Scientist: The target is a bacterial PadR family transcriptional regulator, with this sequence: MIRDFFLGFIRIHVLHHAAEHPVYGLSLIEELRRHGYALSPGTLYPILHGLAEAGYLRLEKRVVGGRVRKYYTSTARGRRALAAARTQITELVREVLGPPPQPSSPPLPSRPASRGVRGRRYRRGATRR

The starting minibinder is: GPEEEEETIFFFAAMLYLFAKLIAKLLKEALEKGDEEKIEEYRRAFKQATNQYNYYAKKAKSPENKSLLKIIKEELEEIEALLNQ

The two are predicted to dock like this:
């Protein structure tokens, strides 16, 4: 169970980086190591391959100096999946925690923070500066 | 842009928060059962998740996000203290 959630988190990291620029397996290992994740190539490459087979990444091969170089770029499906996951996770956490406290504002008894309200409260009789 | 970077930072921190809470639940169950192998594994995983949470939380710039991320950090610290008793 924990490993499956960890691998899911790694997939999201891969999609994020591939959406910013083309990525290589070794560059992802180094990037993840800088974030405290020590992944082996034996763990990362199956993840990259699986994401490409599912249509979230595109594998591109290029012959450079007589050697094949592989890199991955995001697809439109991959970018949409990342955006949807970002929205869903962020909204879930904010709903669990509620709106941030605002010490200089009145309480928010009638304002659902995540319901698409104008994002600004109106103030009847707010004449103080 | 900067607002997309801010949302991405909060998104990664949010994922790590939920992941850390799952690990904490499993660690509590392992402690109740005295499963020493799982206790050791889950303590390491919890610490790794909270360290990664702190990495992303420090990068947030929005006052609203910083406030939420501070609440989360305090909750994770309380959980860690409780589970280390």
């Amino acid at each position: 169970m924990i490993r499956d959630f960890f691998l899911g988190f790694i997939r999201i990291h891969v999609l994020h980086h591939a959406a910013e620029h083309p990525v290589y397996g070794l560059s992802l290992i180094e990037e993840l190591r800088r974030h405290g994740y020590a992944l082996s190539p034996g763990t990362l490459y199956p993840i990259l391959h699986g994401l490409a087979e599912a249509g979230y990444l595109r594998l591109e091969k290029r012959v450079v100096g007589g050697r094949v170089r592989k890199y991955y770029t995001s697809t439109a499906r991959g970018r949409r999946a990342l955006a949807a996951a970002r929205t869903q996770i962020t909204e879930l956490v904010r709903e669990v925690l509620g709106p941030p406290p605002q010490p200089s504002s009145p309480p928010l008894p009638s304002r659902p923070a995540s319901r698409g309200v104008r994002g600004r409260r109106y103030r009847r009789g707010a004449t103080r500066r | 842009g900067p607002e997309e970077e801010e949302e991405t930072i909060f998104f990664f921190a949010a994922m790590l928060y939920l992941f850390a809470k799952l690990i904490a639940k499993l660690l509590k169950e392992a402690l109740e059962k005295g499963d020493e192998e799982k206790i050791e594994e889950y303590r390491r995983a919890f610490k790794q998740a909270t360290n990664q949470y702190n990495y992303y939380a420090k990068k947030a710039k929005s006052p609203e996000n910083k406030s939420l991320l501070k609440i989360i950090k305090e909750e994770l610290e309380e959980i860690e203290a409780l589970l280390n008793q």

Colleague: All structures and outcomes here are computed, not measured, and may not reflect real binding.

Scientist: Is binding preserved, improved, or reduced following F12T in the binder?

Colleague: Reduced, the prediction says. A large aromatic in the first helix becomes small and polar, but neither version docks reliably, so contacts cannot explain the drop. The starting design remains the current lead.

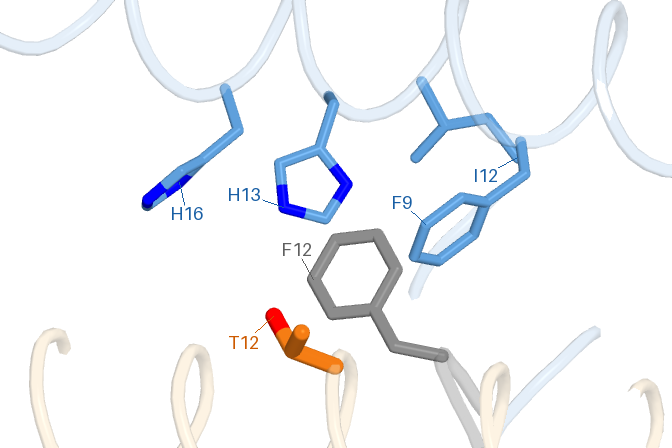
Binder mutation F12T near target F9, I12, H13 and H16, with the old side chain gray, the new one orange and target residues blue. Throughout, dashed lines are the polar contacts of just the one model drawn; the description keeps to bonds found in a majority of the models.

Scientist: Suppose E64K were introduced. What would happen to binding?

Colleague: Probably little change. Reversing this charge in the third helix leaves the binder's placement uncertain, and E64 stays.

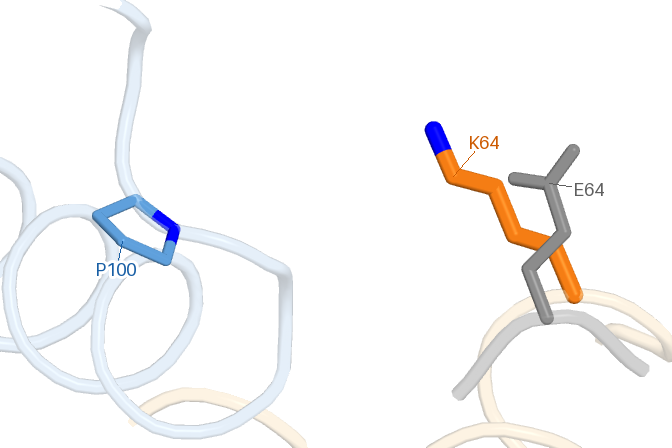
E64K beside target P100.

Scientist: What is the expected affinity change for the F11W variant?

Colleague: A decrease. Tryptophan adds bulk to the first helix, but without a dependable pose for either version, the cause is unclear. F11 stays.

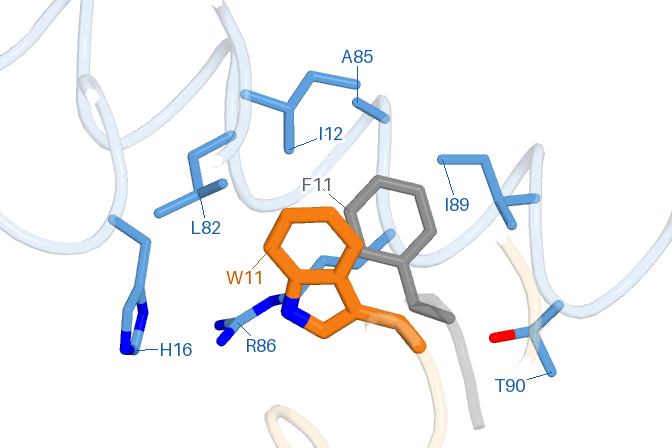
F11W with target I12, H16, L82, A85, R86, I89 and T90.

Scientist: Does L22Y make the binder bind better?

Colleague: No, predicted binding stays about the same. An aromatic at this first-helix position does not settle the docking, and it is not adopted.

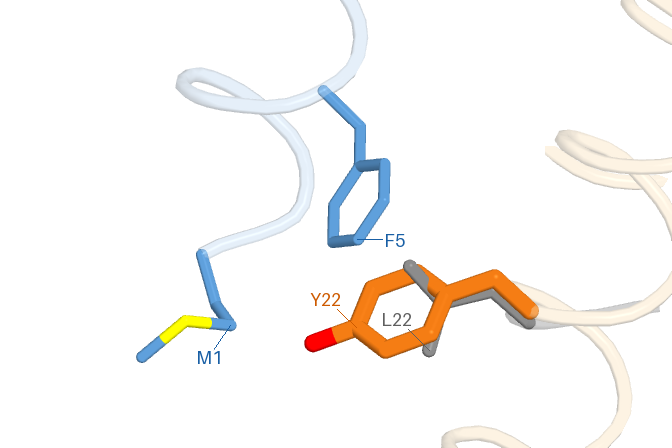
L22Y near target M1 and F5.

Scientist: Does E7P/F19Y preserve, improve, or reduce binding?

Colleague: It is predicted to reduce it. Proline can disrupt the first helix, and tyrosine's hydroxyl can be costly to bury. The pose remains uncertain and the mutations come together, so neither can be singled out. Both are dropped.

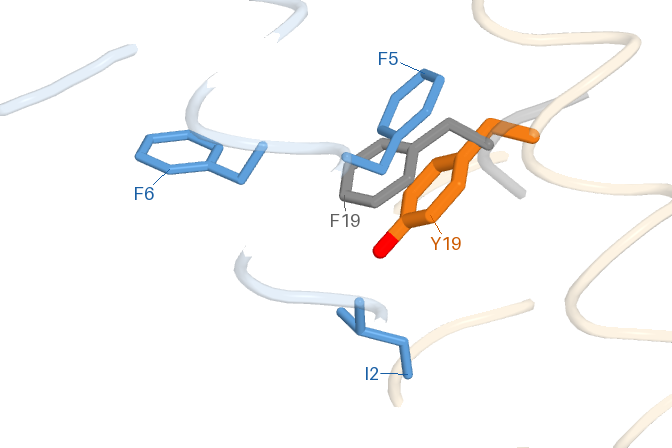
F19Y near target I2, F5 and F6.

Scientist: What would happen if L18F were introduced?

Colleague: Binding would probably change very little. This first-helix position stays hydrophobic, and no clear binding mode emerges. L18 remains.

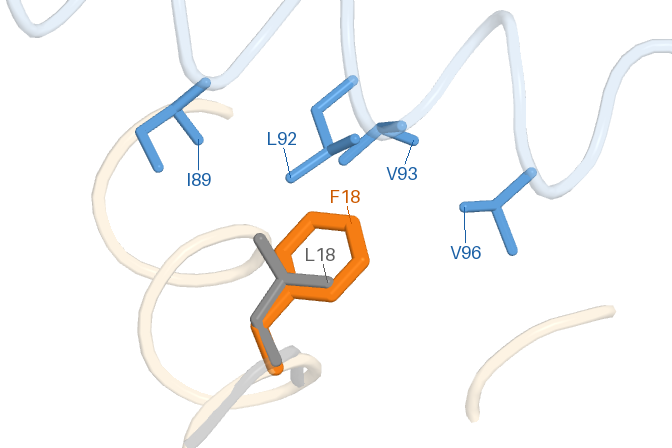
L18F with target I89, L92, V93 and V96.

Scientist: What affinity change is expected for F10E?

Colleague: None to speak of. The phenylalanine has no trustworthy contacts to compare, while the glutamate forms a salt bridge from the first helix to target R94. The charges suit each other, but that apparently is not enough, and F10 stays.

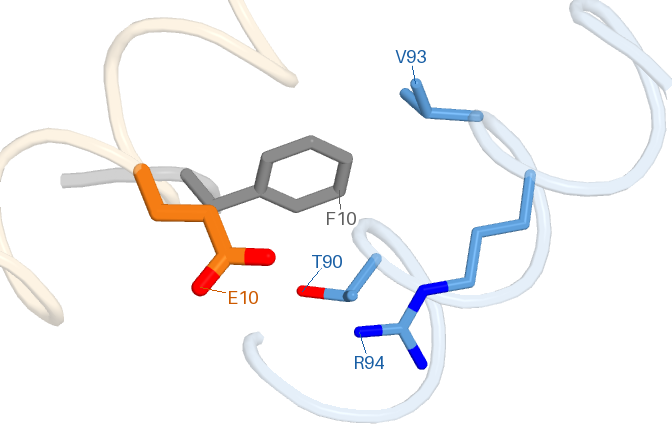
F10E near target T90, V93 and R94.

Scientist: Does A14Y strengthen binding?

Colleague: No, the modelled binding is worse. A tiny first-helix side chain becomes a large one, so crowding is possible, though neither pose is firm enough to show it. The starting design is still the current lead.

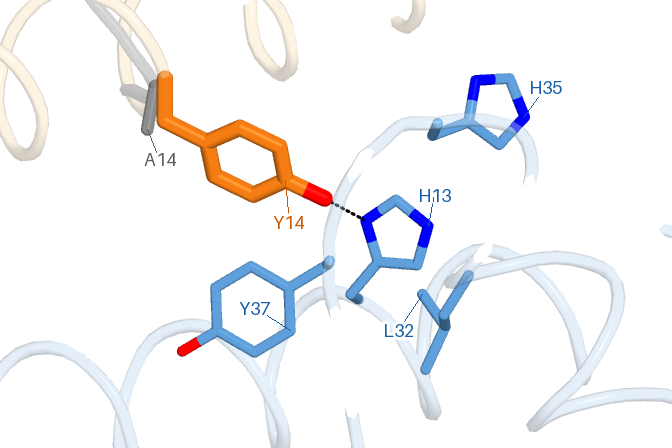
A14Y with target H13, L32, H35 and Y37, the old binder overlaid on the new pose.

Scientist: Is binding preserved, improved, or reduced following Y17I?

Colleague: Greatly improved, in the prediction. The docking was unresolved before, and now isoleucine in the first helix rests against target V93. Two branched hydrophobic side chains are a natural match, although this contact alone hardly explains so large a gain. This variant becomes the current lead.

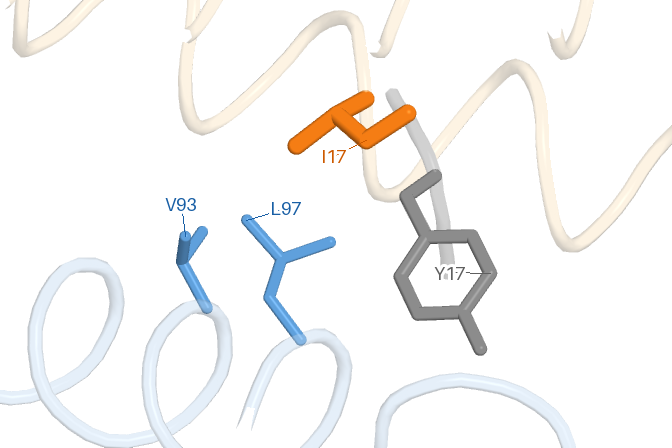
Y17I beside target V93 and L97.

Scientist: Suppose S67R were added. What then?

Colleague: Binding would likely improve. Serine in the third helix has no lasting contact with the target. Arginine lies against target L97 and hydrogen bonds to the backbone of L97 and G98, while binder E64 gains a salt bridge to target R94. A target helix ends here, and its free carbonyls plausibly suit a long, positively charged hydrogen bond donor. S67R joins the current lead.

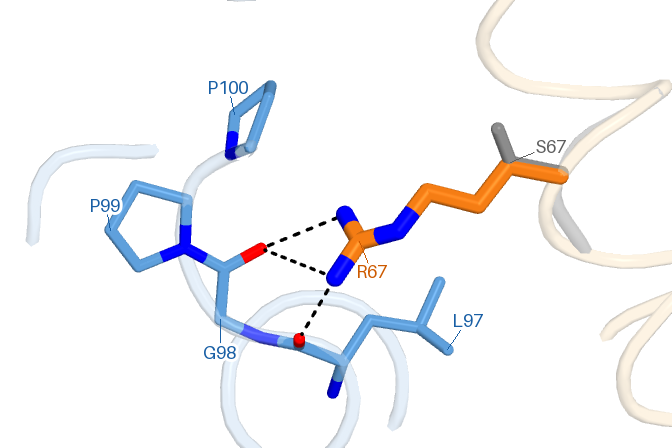
S67R with target L97, G98, P99 and P100, the old binder overlaid on the new pose.

Scientist: What is the expected affinity change for K59R?

Colleague: Essentially none. This second-helix position keeps its positive charge, and neither side chain consistently reaches the target. K59 stays.

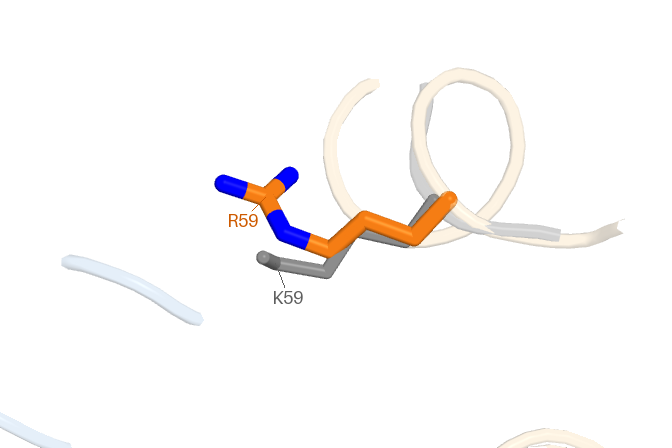
K59R, with no target residue close enough to draw.

Scientist: Does Y42T give a better binder?

Colleague: No, predicted binding is about level. Tyrosine in the second helix leans on target I2, which threonine only grazes. Meanwhile binder A45 picks up contact with I2, and binder Q48 hydrogen bonds to the backbone of target A38, perhaps offsetting the loss. Y42 is retained.

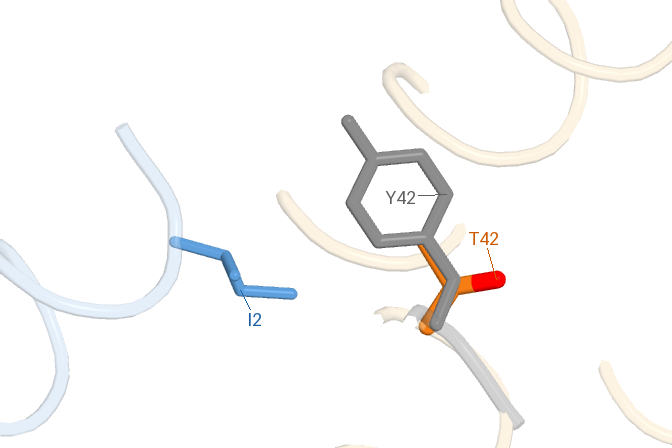
Y42T beside target I2.

Scientist: Is binding preserved, improved, or reduced with F11N?

Colleague: Sharply reduced, by the prediction. In the current lead, the phenylalanine nestles among target I12, L82, A85, R86, I89 and T90. Asparagine keeps only R86. Binder F12 also loses target H35, although binder I17 gains target L97. A small polar side chain probably leaves this largely hydrophobic pocket unfilled. Since tryptophan also fared worse in the starting design, fit seems to matter beyond bulk. F11 stays.

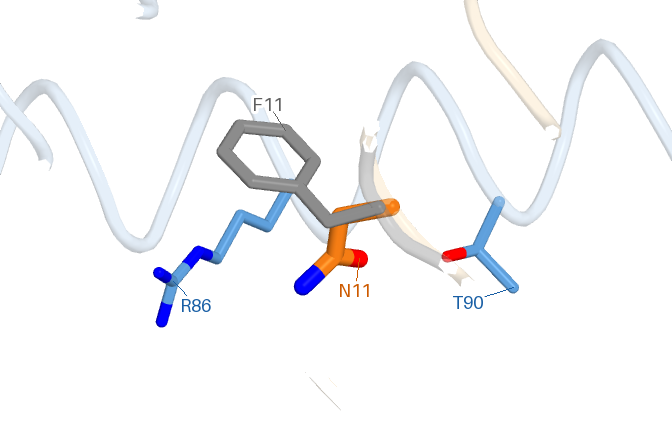
F11N near target R86 and T90, the old binder overlaid on the new pose.

Scientist: Suppose we had I23R. What would happen to binding?

Colleague: It would probably weaken a great deal. Both side chains touch target I2 from the first helix, but with arginine, other contacts vanish: binder L26 with target M1, binder E41 with target I2, and binder I17 with target V93. A bulky charge at this hydrophobic spot may shift the whole helix. I23 is kept.

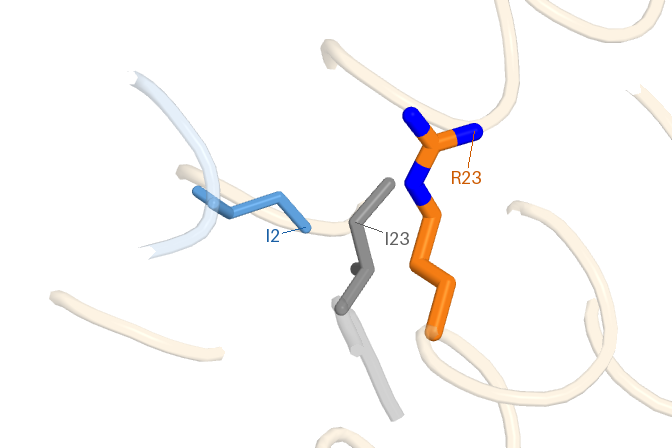
I23R beside target I2.

Scientist: What affinity change is expected for the Y55L variant?

Colleague: A decrease. Tyrosine in the second helix lies against target R34 and H35, whereas leucine reaches only H35. The longer, flat ring likely covers these side chains better, so Y55 stays.

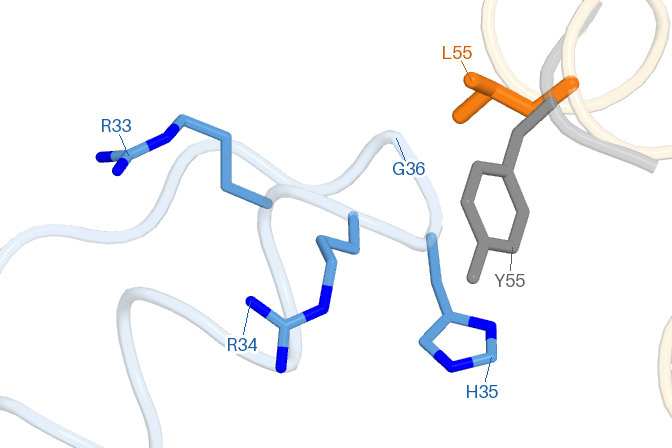
Y55L with target R33, R34, H35 and G36.

Scientist: Does L22K make it bind better?

Colleague: Yes, predicted binding goes up. Lysine retains leucine's contacts with target I2 and F5, and binder Q48 gains a hydrogen bond to the backbone of target A38. Lysine's hydrocarbon stem may cover the hydrophobic surface while its charge stays in water. The contacts explain this only partly, since the same hydrogen bond appeared with Y42T without a net gain. L22K enters the current lead.

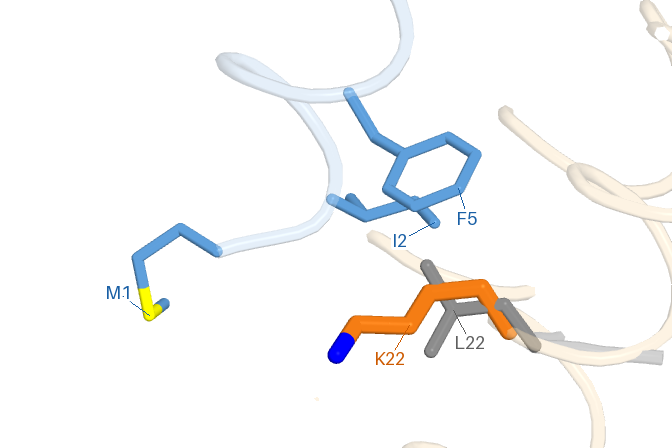
L22K near target M1, I2 and F5.

Scientist: Is binding preserved, improved, or reduced following A13T/I17Y?

Colleague: Improved, as modelled. Binder position 13 makes no persistent target contact as either alanine or threonine. The restored tyrosine keeps target V93 and extends to V96, and binder Q48 now nestles against target A38. The ring may cover more hydrophobic surface, but neither mutation can be credited alone. Given the earlier gain from Y17I, the preference at 17 may depend on the rest of the binder. Both are carried forward.

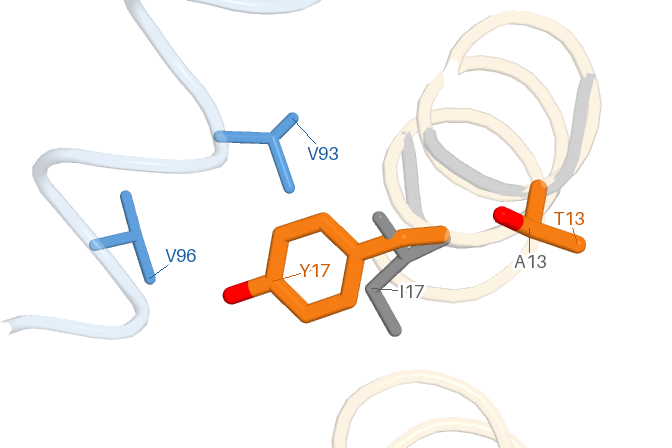
A13T/I17Y with target V93 and V96.

Scientist: And if A14S were introduced?

Colleague: Probably little change in binding. Both small side chains touch target V93, though binder F19 loses target F5 and binder Q48 loses its snug contact with target A38. Together with the drop for A14Y, this suggests that position 14 prefers something small. A14 stays.

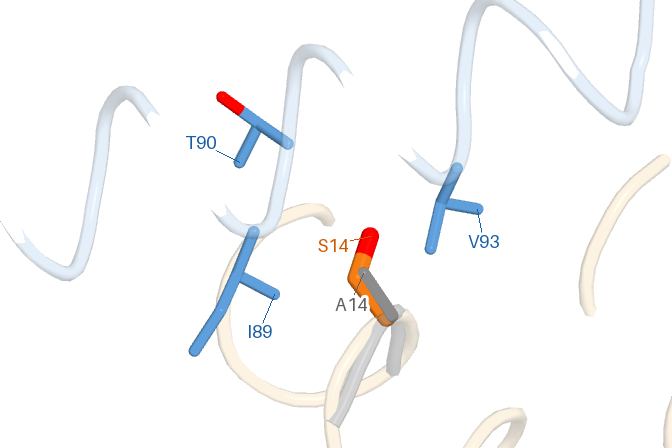
A14S near target I89, T90 and V93.

Scientist: Which design is best overall?

Colleague: The current lead, which differs from the start by A13T/L22K/S67R, with tyrosine back at 17. It has a confidently modelled interface and is predicted to bind far better than the start. Its sequence is: GPEEEEETIFFFTAMLYLFAKKIAKLLKEALEKGDEEKIEEYRRAFKQATNQYNYYAKKAKSPENKRLLKIIKEELEEIEALLNQ

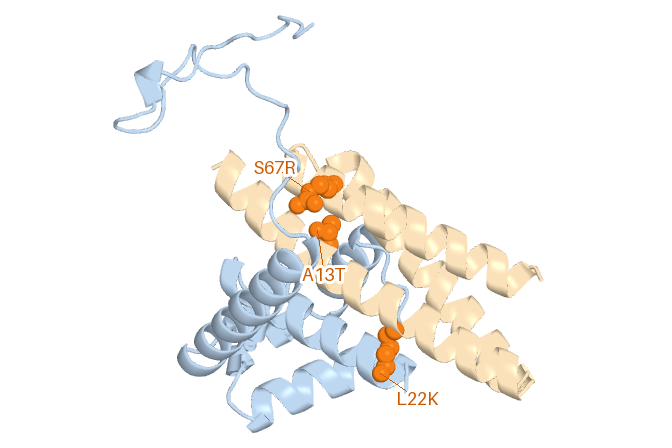
The final complex, with the target pale blue, the binder pale orange and side chains that differ from the start as orange spheres.

Scientist: What does this target want from a binder?

Colleague: The predictions favor a largely hydrophobic first helix. Binder F11 fills the pocket around target I12, L82 and I89, while F12 meets target H13, H16 and H35. Binder M15, L18 and F19 cover the surface around target F5, F9 and L92. Against target V93, they favor a small residue at binder position 14 and isoleucine or tyrosine at 17, depending on context. Near target I2, they favor hydrophobic I23, with lysine welcome at 22.

Around that core, they favor an aromatic at binder position 55 against target R34 and H35, and arginine at 67 for the backbone of target L97 and G98. Binder E7 and E64 pair with target R94, and binder Q48 hydrogen bonds to the backbone of target A38.

The predictions argue against arginine at binder position 23, asparagine at 11 and leucine at 55. Less certainly, because the poses are unreliable, they also disfavor tryptophan at 11, threonine at 12, tyrosine at 14 and the E7P/F19Y pair.